Designing a minibinder against a DUF922 domain-containing protein from Planktosalinus

The starting design is a 66-residue minibinder directed at a DUF922 domain-containing protein from Planktosalinus. All structures and outcomes here are computed from modelled interfaces, not measured.

Target: MKLVAFLVLFLFQAEDPMVISWNEHQQLSWEDFQGKPDTRSSFAALTHSGIAFNYGVTIENEIIHLTTKVDAYFYPEMSWAKPDKINDHILKHEQAHFDITEIHARKLRKAFAEYTVTKKYKNELPAIFTKLNRERQQMQDRFDKETNHSMNIEKERDWQKYIEEELKKLEKWNIDS

Starting binder: MSKIKEITIKEMPDGSVIIRLREKEETKIDENGKKTTTYFAQMTSVDPRLISEAVKEFLERLRRRR

In silico complex, binder last:
């Protein structure tokens, strides 16, 4: 309850939250985890990431023009780490959560590029976003379940390779490409 | 221009959380009758693992086994 209200208030109350854009040339460091650790949690760290989708539609005498922008963001002030519990292995696990968010940002950029805009865009664009975000959540859940939250070293290695391969398949839709 | 005055938070049937903000629509007609409508919106996803973990921790604190 308080954590949910804190997240919403923090993200959008008075000003835009601090964000880090996903970048293939710069990985997260523990200095990026600036949130207050939840001492009630058994986890050593928590990554908060998400996809931001901005769009504009201009209709001029029946001609419809669509502009989209999709960003994978990490939220430093809502992500935390317990200084006495973290290490390089755990940092790679948290980076992988952010990488999974980027995979789905790339899938969204592809889906929006393939979308033919219509007057029903107010329903169609959100539906595309929601579908891909559901897929993101499913992949995030599988990642933690199969790796047992980083504790299964072999599964962690397999997932890290899989995530790298998925990013490479979608290289065309990297925002910097 | 636009300030966020209202945020809509929606939990979807699949458990994902979608936040909608900064919706704006304008229509202008020039001196020749040419009509232009511009619509703008932002959507943001929230990682529900944070929400679910907070709920689990709350329930565990209520139990005597802690």
């Amino acid at each position: 309850m308080k954590l949910v209200a804190f997240l919403v208030l923090f993200l959008f109350q008075a000003e835009d939250p601090m964000v880090i854009s996903w970048n293939e040339h710069q990985q997260l460091s523990w200095e990026d985890f600036q949130g207050k650790p939840d001492t009630r949690s058994s986890f050593a760290a928590l990554t908060h990431s998400g996809i931001a989708f901005n769009y504009g539609v201009t209709i001029e005498n029946e001609i419809i023009h669509l502009t989209t922008k999709v960003d994978a963001y990490f939220y430093p002030e809502m992500s935390w780490a317990k200084p006495d519990k973290i290490n390089d292995h755990i940092l790679k696990h948290e980076q992988a959560h952010f990488d999974i968010t980027e995979i789905h940002a790339r899938k969204l950029r592809k889906a929006f590029a393939e979308y033919t805009v219509t007057k029903k865009y107010k329903n169609e664009l959100p539906a595309i976003f929601t579908k891909l975000n559901r897929e993101r959540q499913q992949m995030q859940d599988r990642f933690d379940k199969e790796t047992n939250h980083s504790m299964n070293i072999e599964k962690e290695r397999d997932w890290q390779k899989y995530i790298e391969e998925e990013l490479k398949k979608l290289e065309k839709w990297n925002i910097d490409s | 221009m636009s300030k966020i005055k209202e945020i809509t938070i929606k939990e979807m049937p699949d458990g994902s959380v979608i936040i909608r903000l900064r919706e704006k629509e304008e229509t202008k007609i020039d001196e020749n009758g040419k009509k232009t409508t511009t619509y703008f919106a932002q959507m943001t996803s929230v990682d529900p693992r944070l929400i679910s973990e907070a709920v689990k921790e709350f329930l565990e604190r209520l139990r005597r086994r802690r």

The binder lays its third strand alongside a target strand. Binder Thr37, Tyr39, Ala41, Met43 and Ser45 form backbone hydrogen bonds with target Ile59, Val57, Tyr55, Phe53 and Ile51, respectively. Binder Asp14, Arg22 and Glu25 make salt bridges with target Arg134, Asp16 and Lys122. Each mutant is compared with the parent sequence, meaning the best design so far.

1. In the calculations, R49K appears to be neutral for binding. Neither arginine nor lysine at this binder loop position holds a steady target contact, and the charge is conserved. The pose shifts, bringing binder Ile7 and Ile9 against target Leu11 and binder Thr44 against target Phe10, without net benefit. The parent stays.

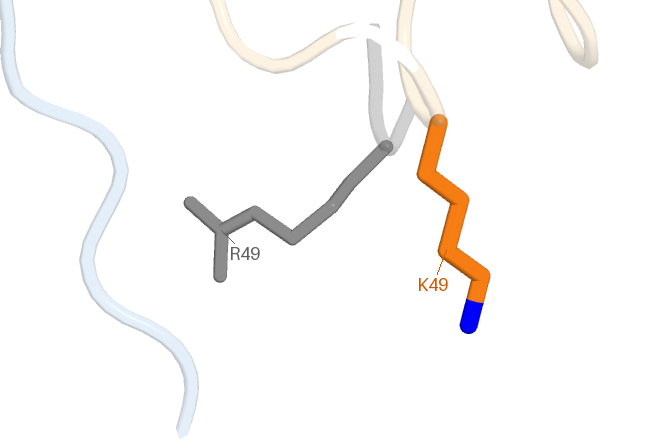
R49K, old binder laid onto the new pose, with the old side chain gray and the new one orange; target residues, blue in these close-ups, are too distant to be drawn. Dashes in these pictures mark polar contacts in a single prediction; the description keeps to bonds found in a majority of the models.

2. When V46I is introduced into the parent sequence, predicted binding holds steady. Valine here, in the binder's third strand, has no lasting target contact, and the longer isoleucine only grazes target His48. The pose moves and binder Thr38 gains a hydrogen bond to target Thr58, but the mutation is not kept.

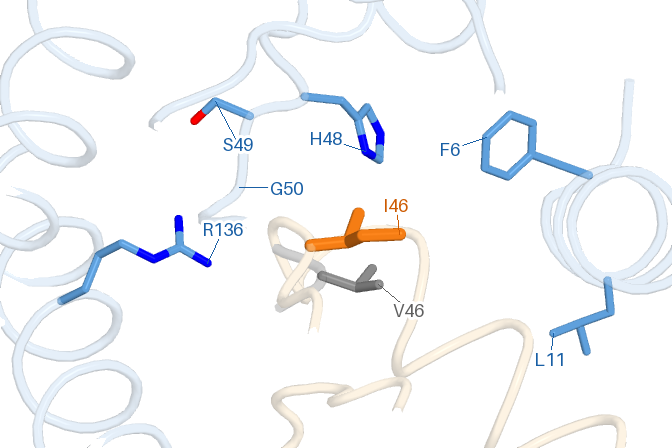
V46I with target Phe6, Leu11, His48, Ser49, Gly50 and Arg136.

3. The binder is changed by V17A, with no net effect on predicted binding. This second-strand position engages the target with neither side chain, so trimming it probably removes nothing the interface uses, although the pose shifts. Valine stays.

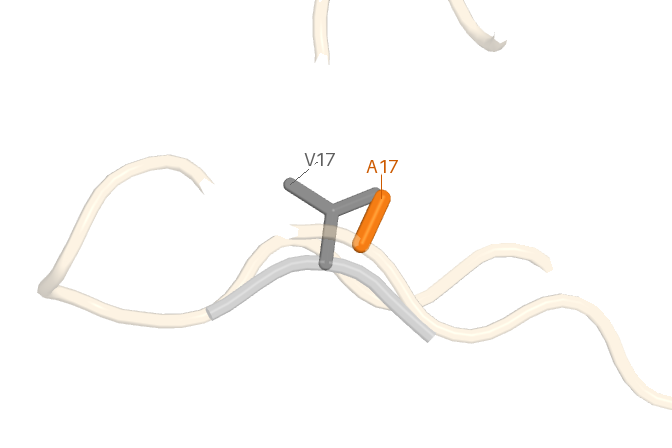
V17A, with no target residue near enough to show.

4. What K35R produces is essentially unaltered binding in the model. Both residues, in the third strand, pair with target Asn61 through the backbone, a bond that arginine can make as readily as lysine. A shifted pose adds contact between binder Leu21 and target Phe10, yet the parent is unchanged.

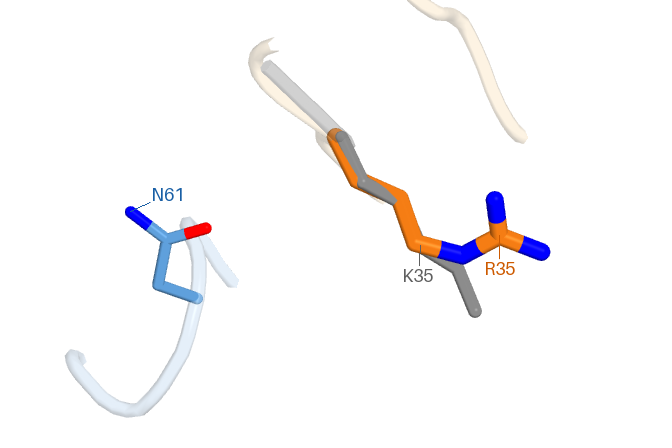
K35R beside target Asn61.

5. Relative to the parent sequence, T44L strengthens the predicted association with the target. Threonine in the third strand only brushes target Ile51, Ala52, Tyr75 and Phe129, whereas leucine settles against Ala52. A larger nonpolar side chain plausibly covers this hydrophobic patch better. The pose also shifts, bringing binder Ala54 onto target Leu7, which may contribute. This mutant becomes the parent.

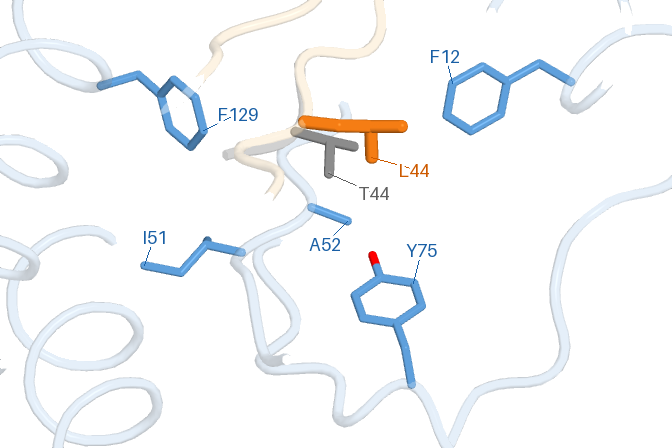
T44L among target Phe12, Ile51, Ala52, Tyr75 and Phe129.

6. Tried on the new parent, V46I appears computationally neutral. Valine now lightly touches target His48, and isoleucine adds only a glancing contact with target Leu7. The extra carbon seems to find no surface to rest on in this pose, and valine remains.

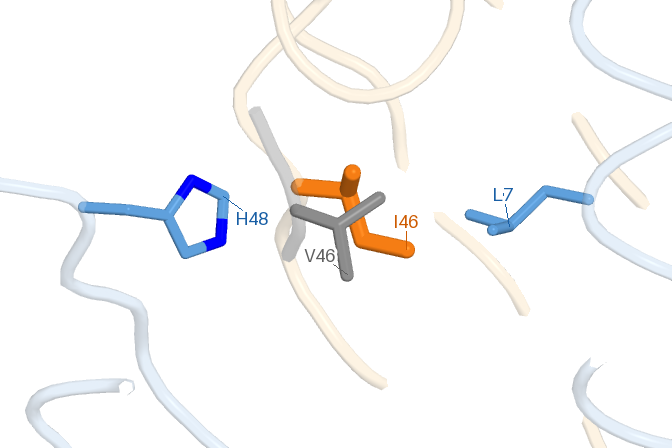
V46I near target Leu7 and His48.

7. When S2I is introduced, modelled binding stays level. This loop position near the binder's amino terminus has no steady target contact before or after. Added hydrophobicity is unlikely to help without a partner surface, and the mutation is dropped.

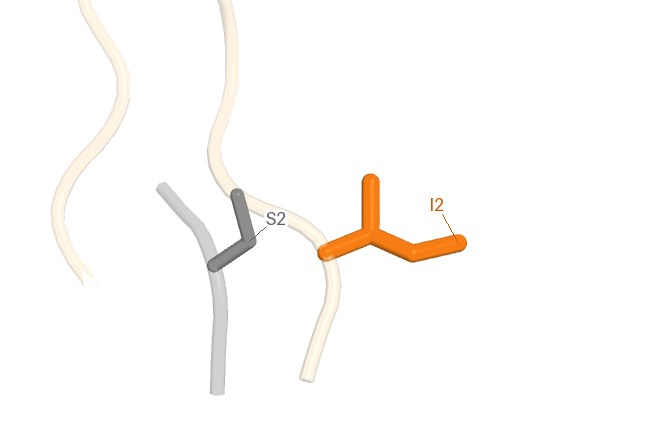
S2I, old binder laid onto the new pose, with no target residue in drawing range.

8. The binder is changed by I51L, and no net change in predicted binding follows. Neither isomer in this loop holds on to the target. Elsewhere, binder Phe58 gains contact with target Phe12 while binder Ala54 leaves target Leu7, possibly an even trade. The parent stands.

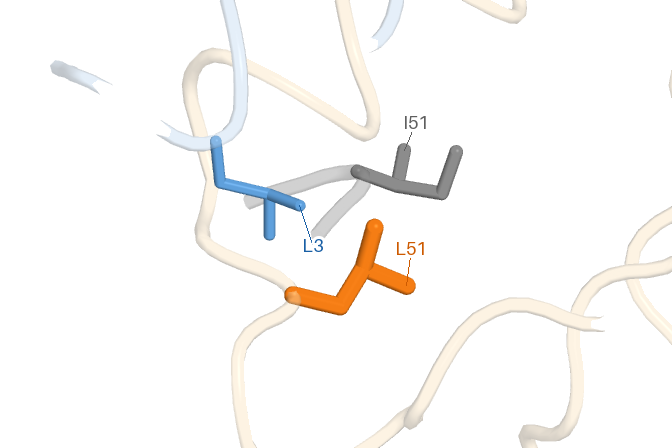
I51L near target Leu3, with the old binder laid onto the new pose.

9. What S45P produces is far weaker predicted binding. Binder Ser45 pairs with the backbone of target Ile51, lies against target Phe129 and Asn133, and hydrogen-bonds to Asn133 and Arg136. The mutant cannot be placed on the target with confidence. Proline lacks both the hydroxyl and the backbone NH, so it probably disrupts strand pairing and side-chain bonds together. Serine is retained.

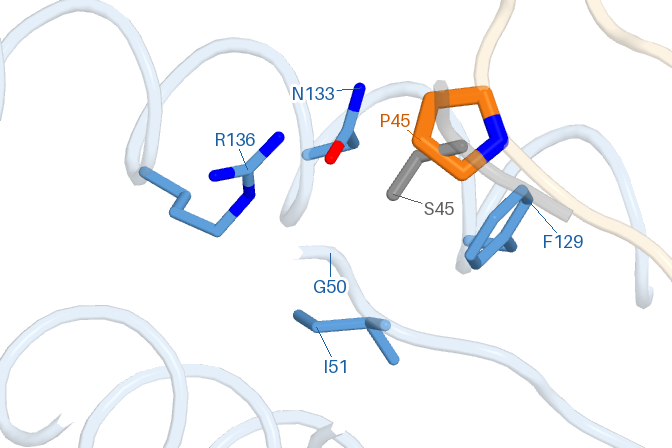
S45P with target Gly50, Ile51, Phe129, Asn133 and Arg136.

10. Relative to the parent sequence, M43P greatly weakens the computed association. Binder Met43 bonds to the backbone of target Phe53 and nestles among Phe53, Pro126 and Phe129, bridging the target's strand and helix. With proline, no reliable pose emerges. Broken strand pairing and lost hydrophobic contact are both likely causes, and this mutant cannot separate them. Methionine stays.

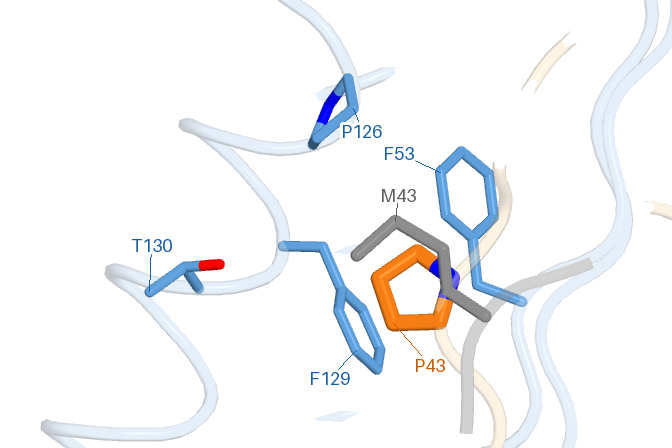
M43P laid onto the earlier design's pose, with target Phe53, Pro126, Phe129 and Thr130.

11. By prediction, D14T appears to be neutral. In the current parent, this loop aspartate only skims target Arg134, no longer forming the starting salt bridge. Threonine rests against the same arginine, so losing the charge probably costs little. The mutation is not carried forward.

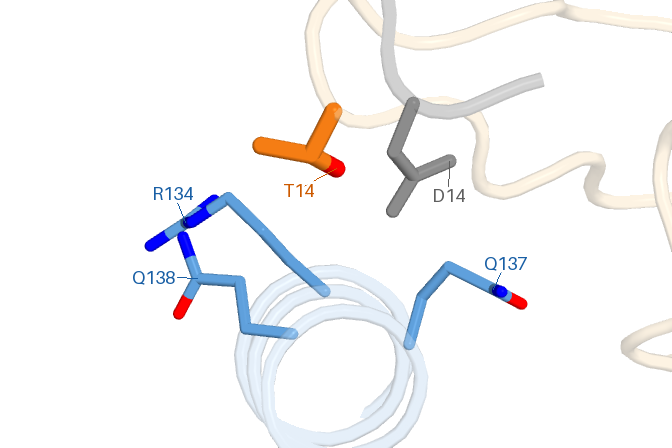
D14T with target Arg134, Gln137 and Gln138.

12. When F40W is introduced, expected binding holds about even. Phenylalanine in the third strand lies against target Asn54 and Tyr55, while the bulkier tryptophan makes only slight contact with Tyr55 and Gly56. Binder Ala54 also loses target Leu7. The tolerance suggests that these contacts contribute modestly. Phenylalanine is kept.

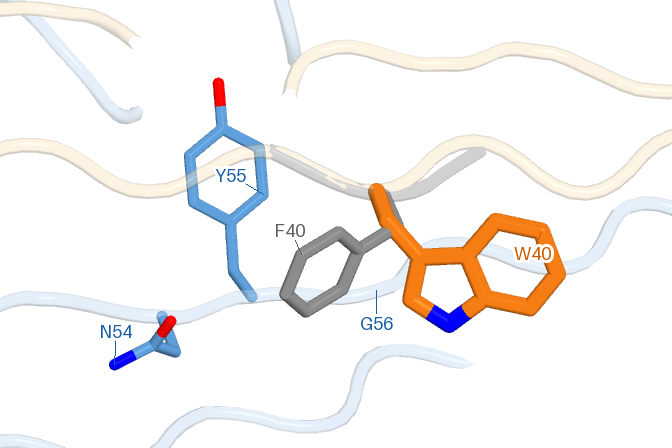
F40W alongside target Asn54, Tyr55 and Gly56.

13. The binder is changed by F58L, with no net effect in the model. Neither residue at this position in the binder's helix makes steady target contact in this pose, which may be why the ring is dispensable. The parent is unchanged.

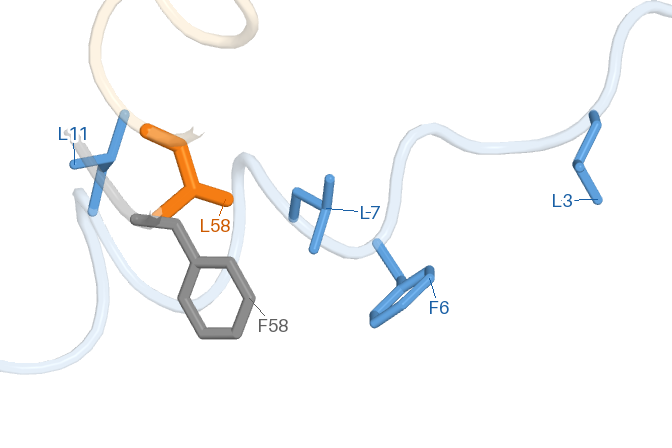
F58L with target Leu3, Phe6, Leu7 and Leu11.

14. What A54S produces is much the same predicted binding. Alanine in the helix touches target Leu7, and the more polar serine does not. As the pose shifts, binder Leu21 and Gln42 reach target Leu11, and binder Leu44 reaches target Tyr75. Binder Met12, Arg22 and Phe40 meanwhile lose target Thr130, Asp16 and Asn54, respectively. Gains and losses may cancel, and alanine stays.

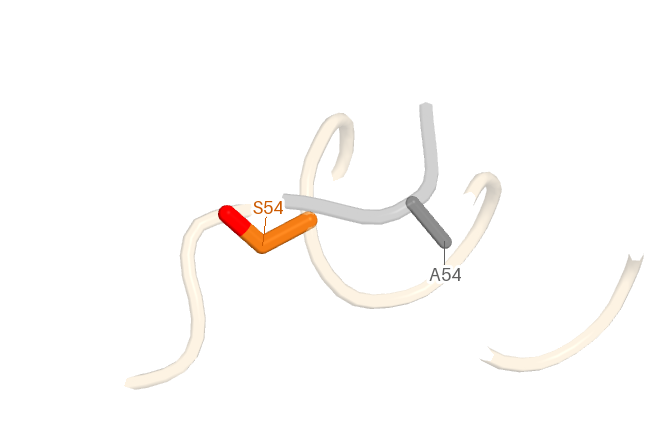
A54S, old binder laid onto the new pose, with no target residue close enough to appear.

15. Relative to the parent sequence, P48G strengthens the modelled association. Proline, in the loop after the third strand, has no steady target contact, whereas glycine makes a backbone hydrogen bond to target Gln137. In the shifted pose, binder Ser45 and Val46 engage target Tyr75, and binder Asp47 hydrogen-bonds to target His48. Glycine's flexibility probably lets the loop fit the target, outweighing contacts lost by binder Met12 and Phe40. This mutant is the new parent.

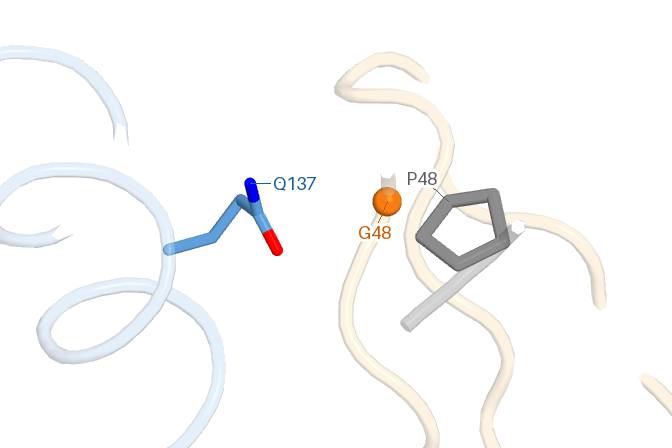
P48G with target Gln137, the old binder laid onto the new pose.

16. On this parent, V46I appears to boost predicted binding. Valine now lies against target Tyr75, and isoleucine extends that contact to target His48 and Met78. Binder Arg22 also gains contact with target Gln13. The same mutation is neutral in mutants 2 and 6, so the pose that follows P48G has probably brought a surface within reach of the extra carbon. The mutation is carried forward.

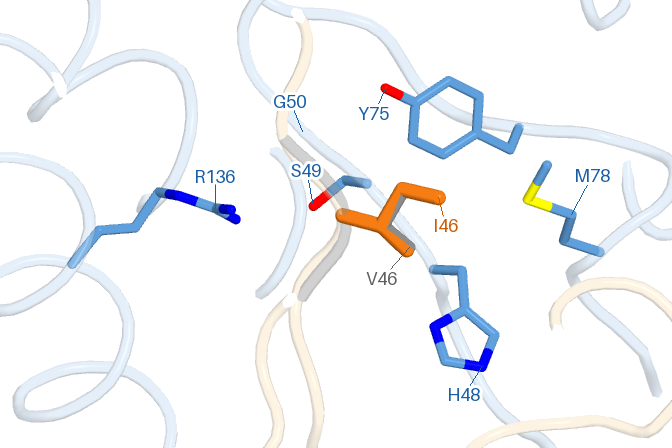
V46I among target His48, Ser49, Gly50, Tyr75, Met78 and Arg136.

17. When R65H is introduced, predicted binding declines sharply. Arginine near the end of the binder's helix lies along target Glu15 and forms a salt bridge with it. Histidine, shorter and mostly uncharged, keeps no steady contact. Binder Ser52 also loses hydrogen bonds to target His48 and Met78, and binder Arg22 leaves target Gln13, so the damage seems to extend beyond the charge pair. Arginine stays.

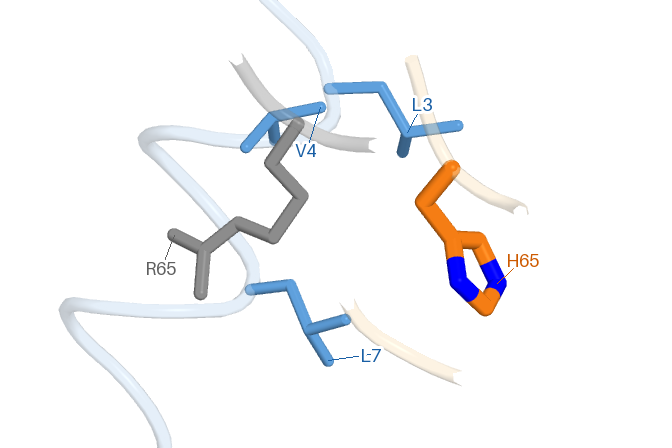
R65H with target Leu3, Val4 and Leu7, the old binder laid onto the new pose.

The best design carries T44L, P48G and V46I. It is predicted to bind far better than the starting design, with a confidently modelled interface.

Final binder: MSKIKEITIKEMPDGSVIIRLREKEETKIDENGKKTTTYFAQMLSIDGRLISEAVKEFLERLRRRR

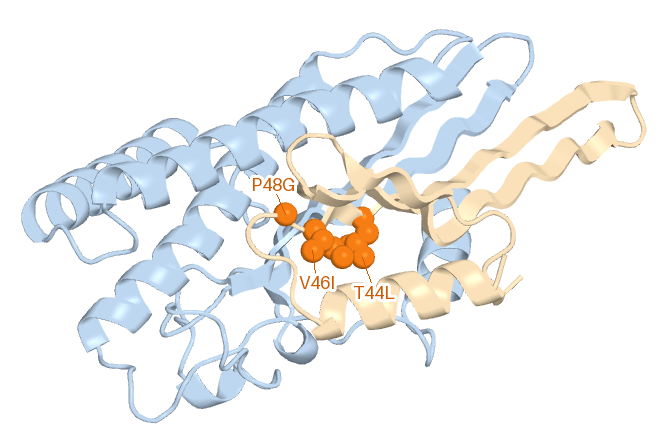
The final complex, with the target pale blue, the binder pale orange and the mutated side chains as orange spheres.

The predictions favor, above all, an unbroken binder strand paired with the target from Ile51 to Ile59. Along it, they favor hydrophobic Met43 against target Phe53, Pro126 and Phe129, and small, polar Ser45 bonding to target Asn133 and Arg136. Leucine suits binder position 44, over target Ala52 and Tyr75. Isoleucine suits position 46, against target His48, Tyr75 and Met78, though its benefit appears only once flexible glycine occupies position 48.

In the final model, the adjoining binder loop supplies complementary charges, with Asp47 meeting target Arg136 and Arg49 meeting target Asp141 and Asp144. Arg49 is tested only before those contacts form, so its earlier tolerance may no longer hold. At binder position 65, the predictions favor long, positive arginine facing target Glu15.

The changes to avoid are proline at binder positions 43 and 45, a return to proline at 48, and histidine at 65. Side-chain swaps that stay out of the target's reach are predicted to offer little.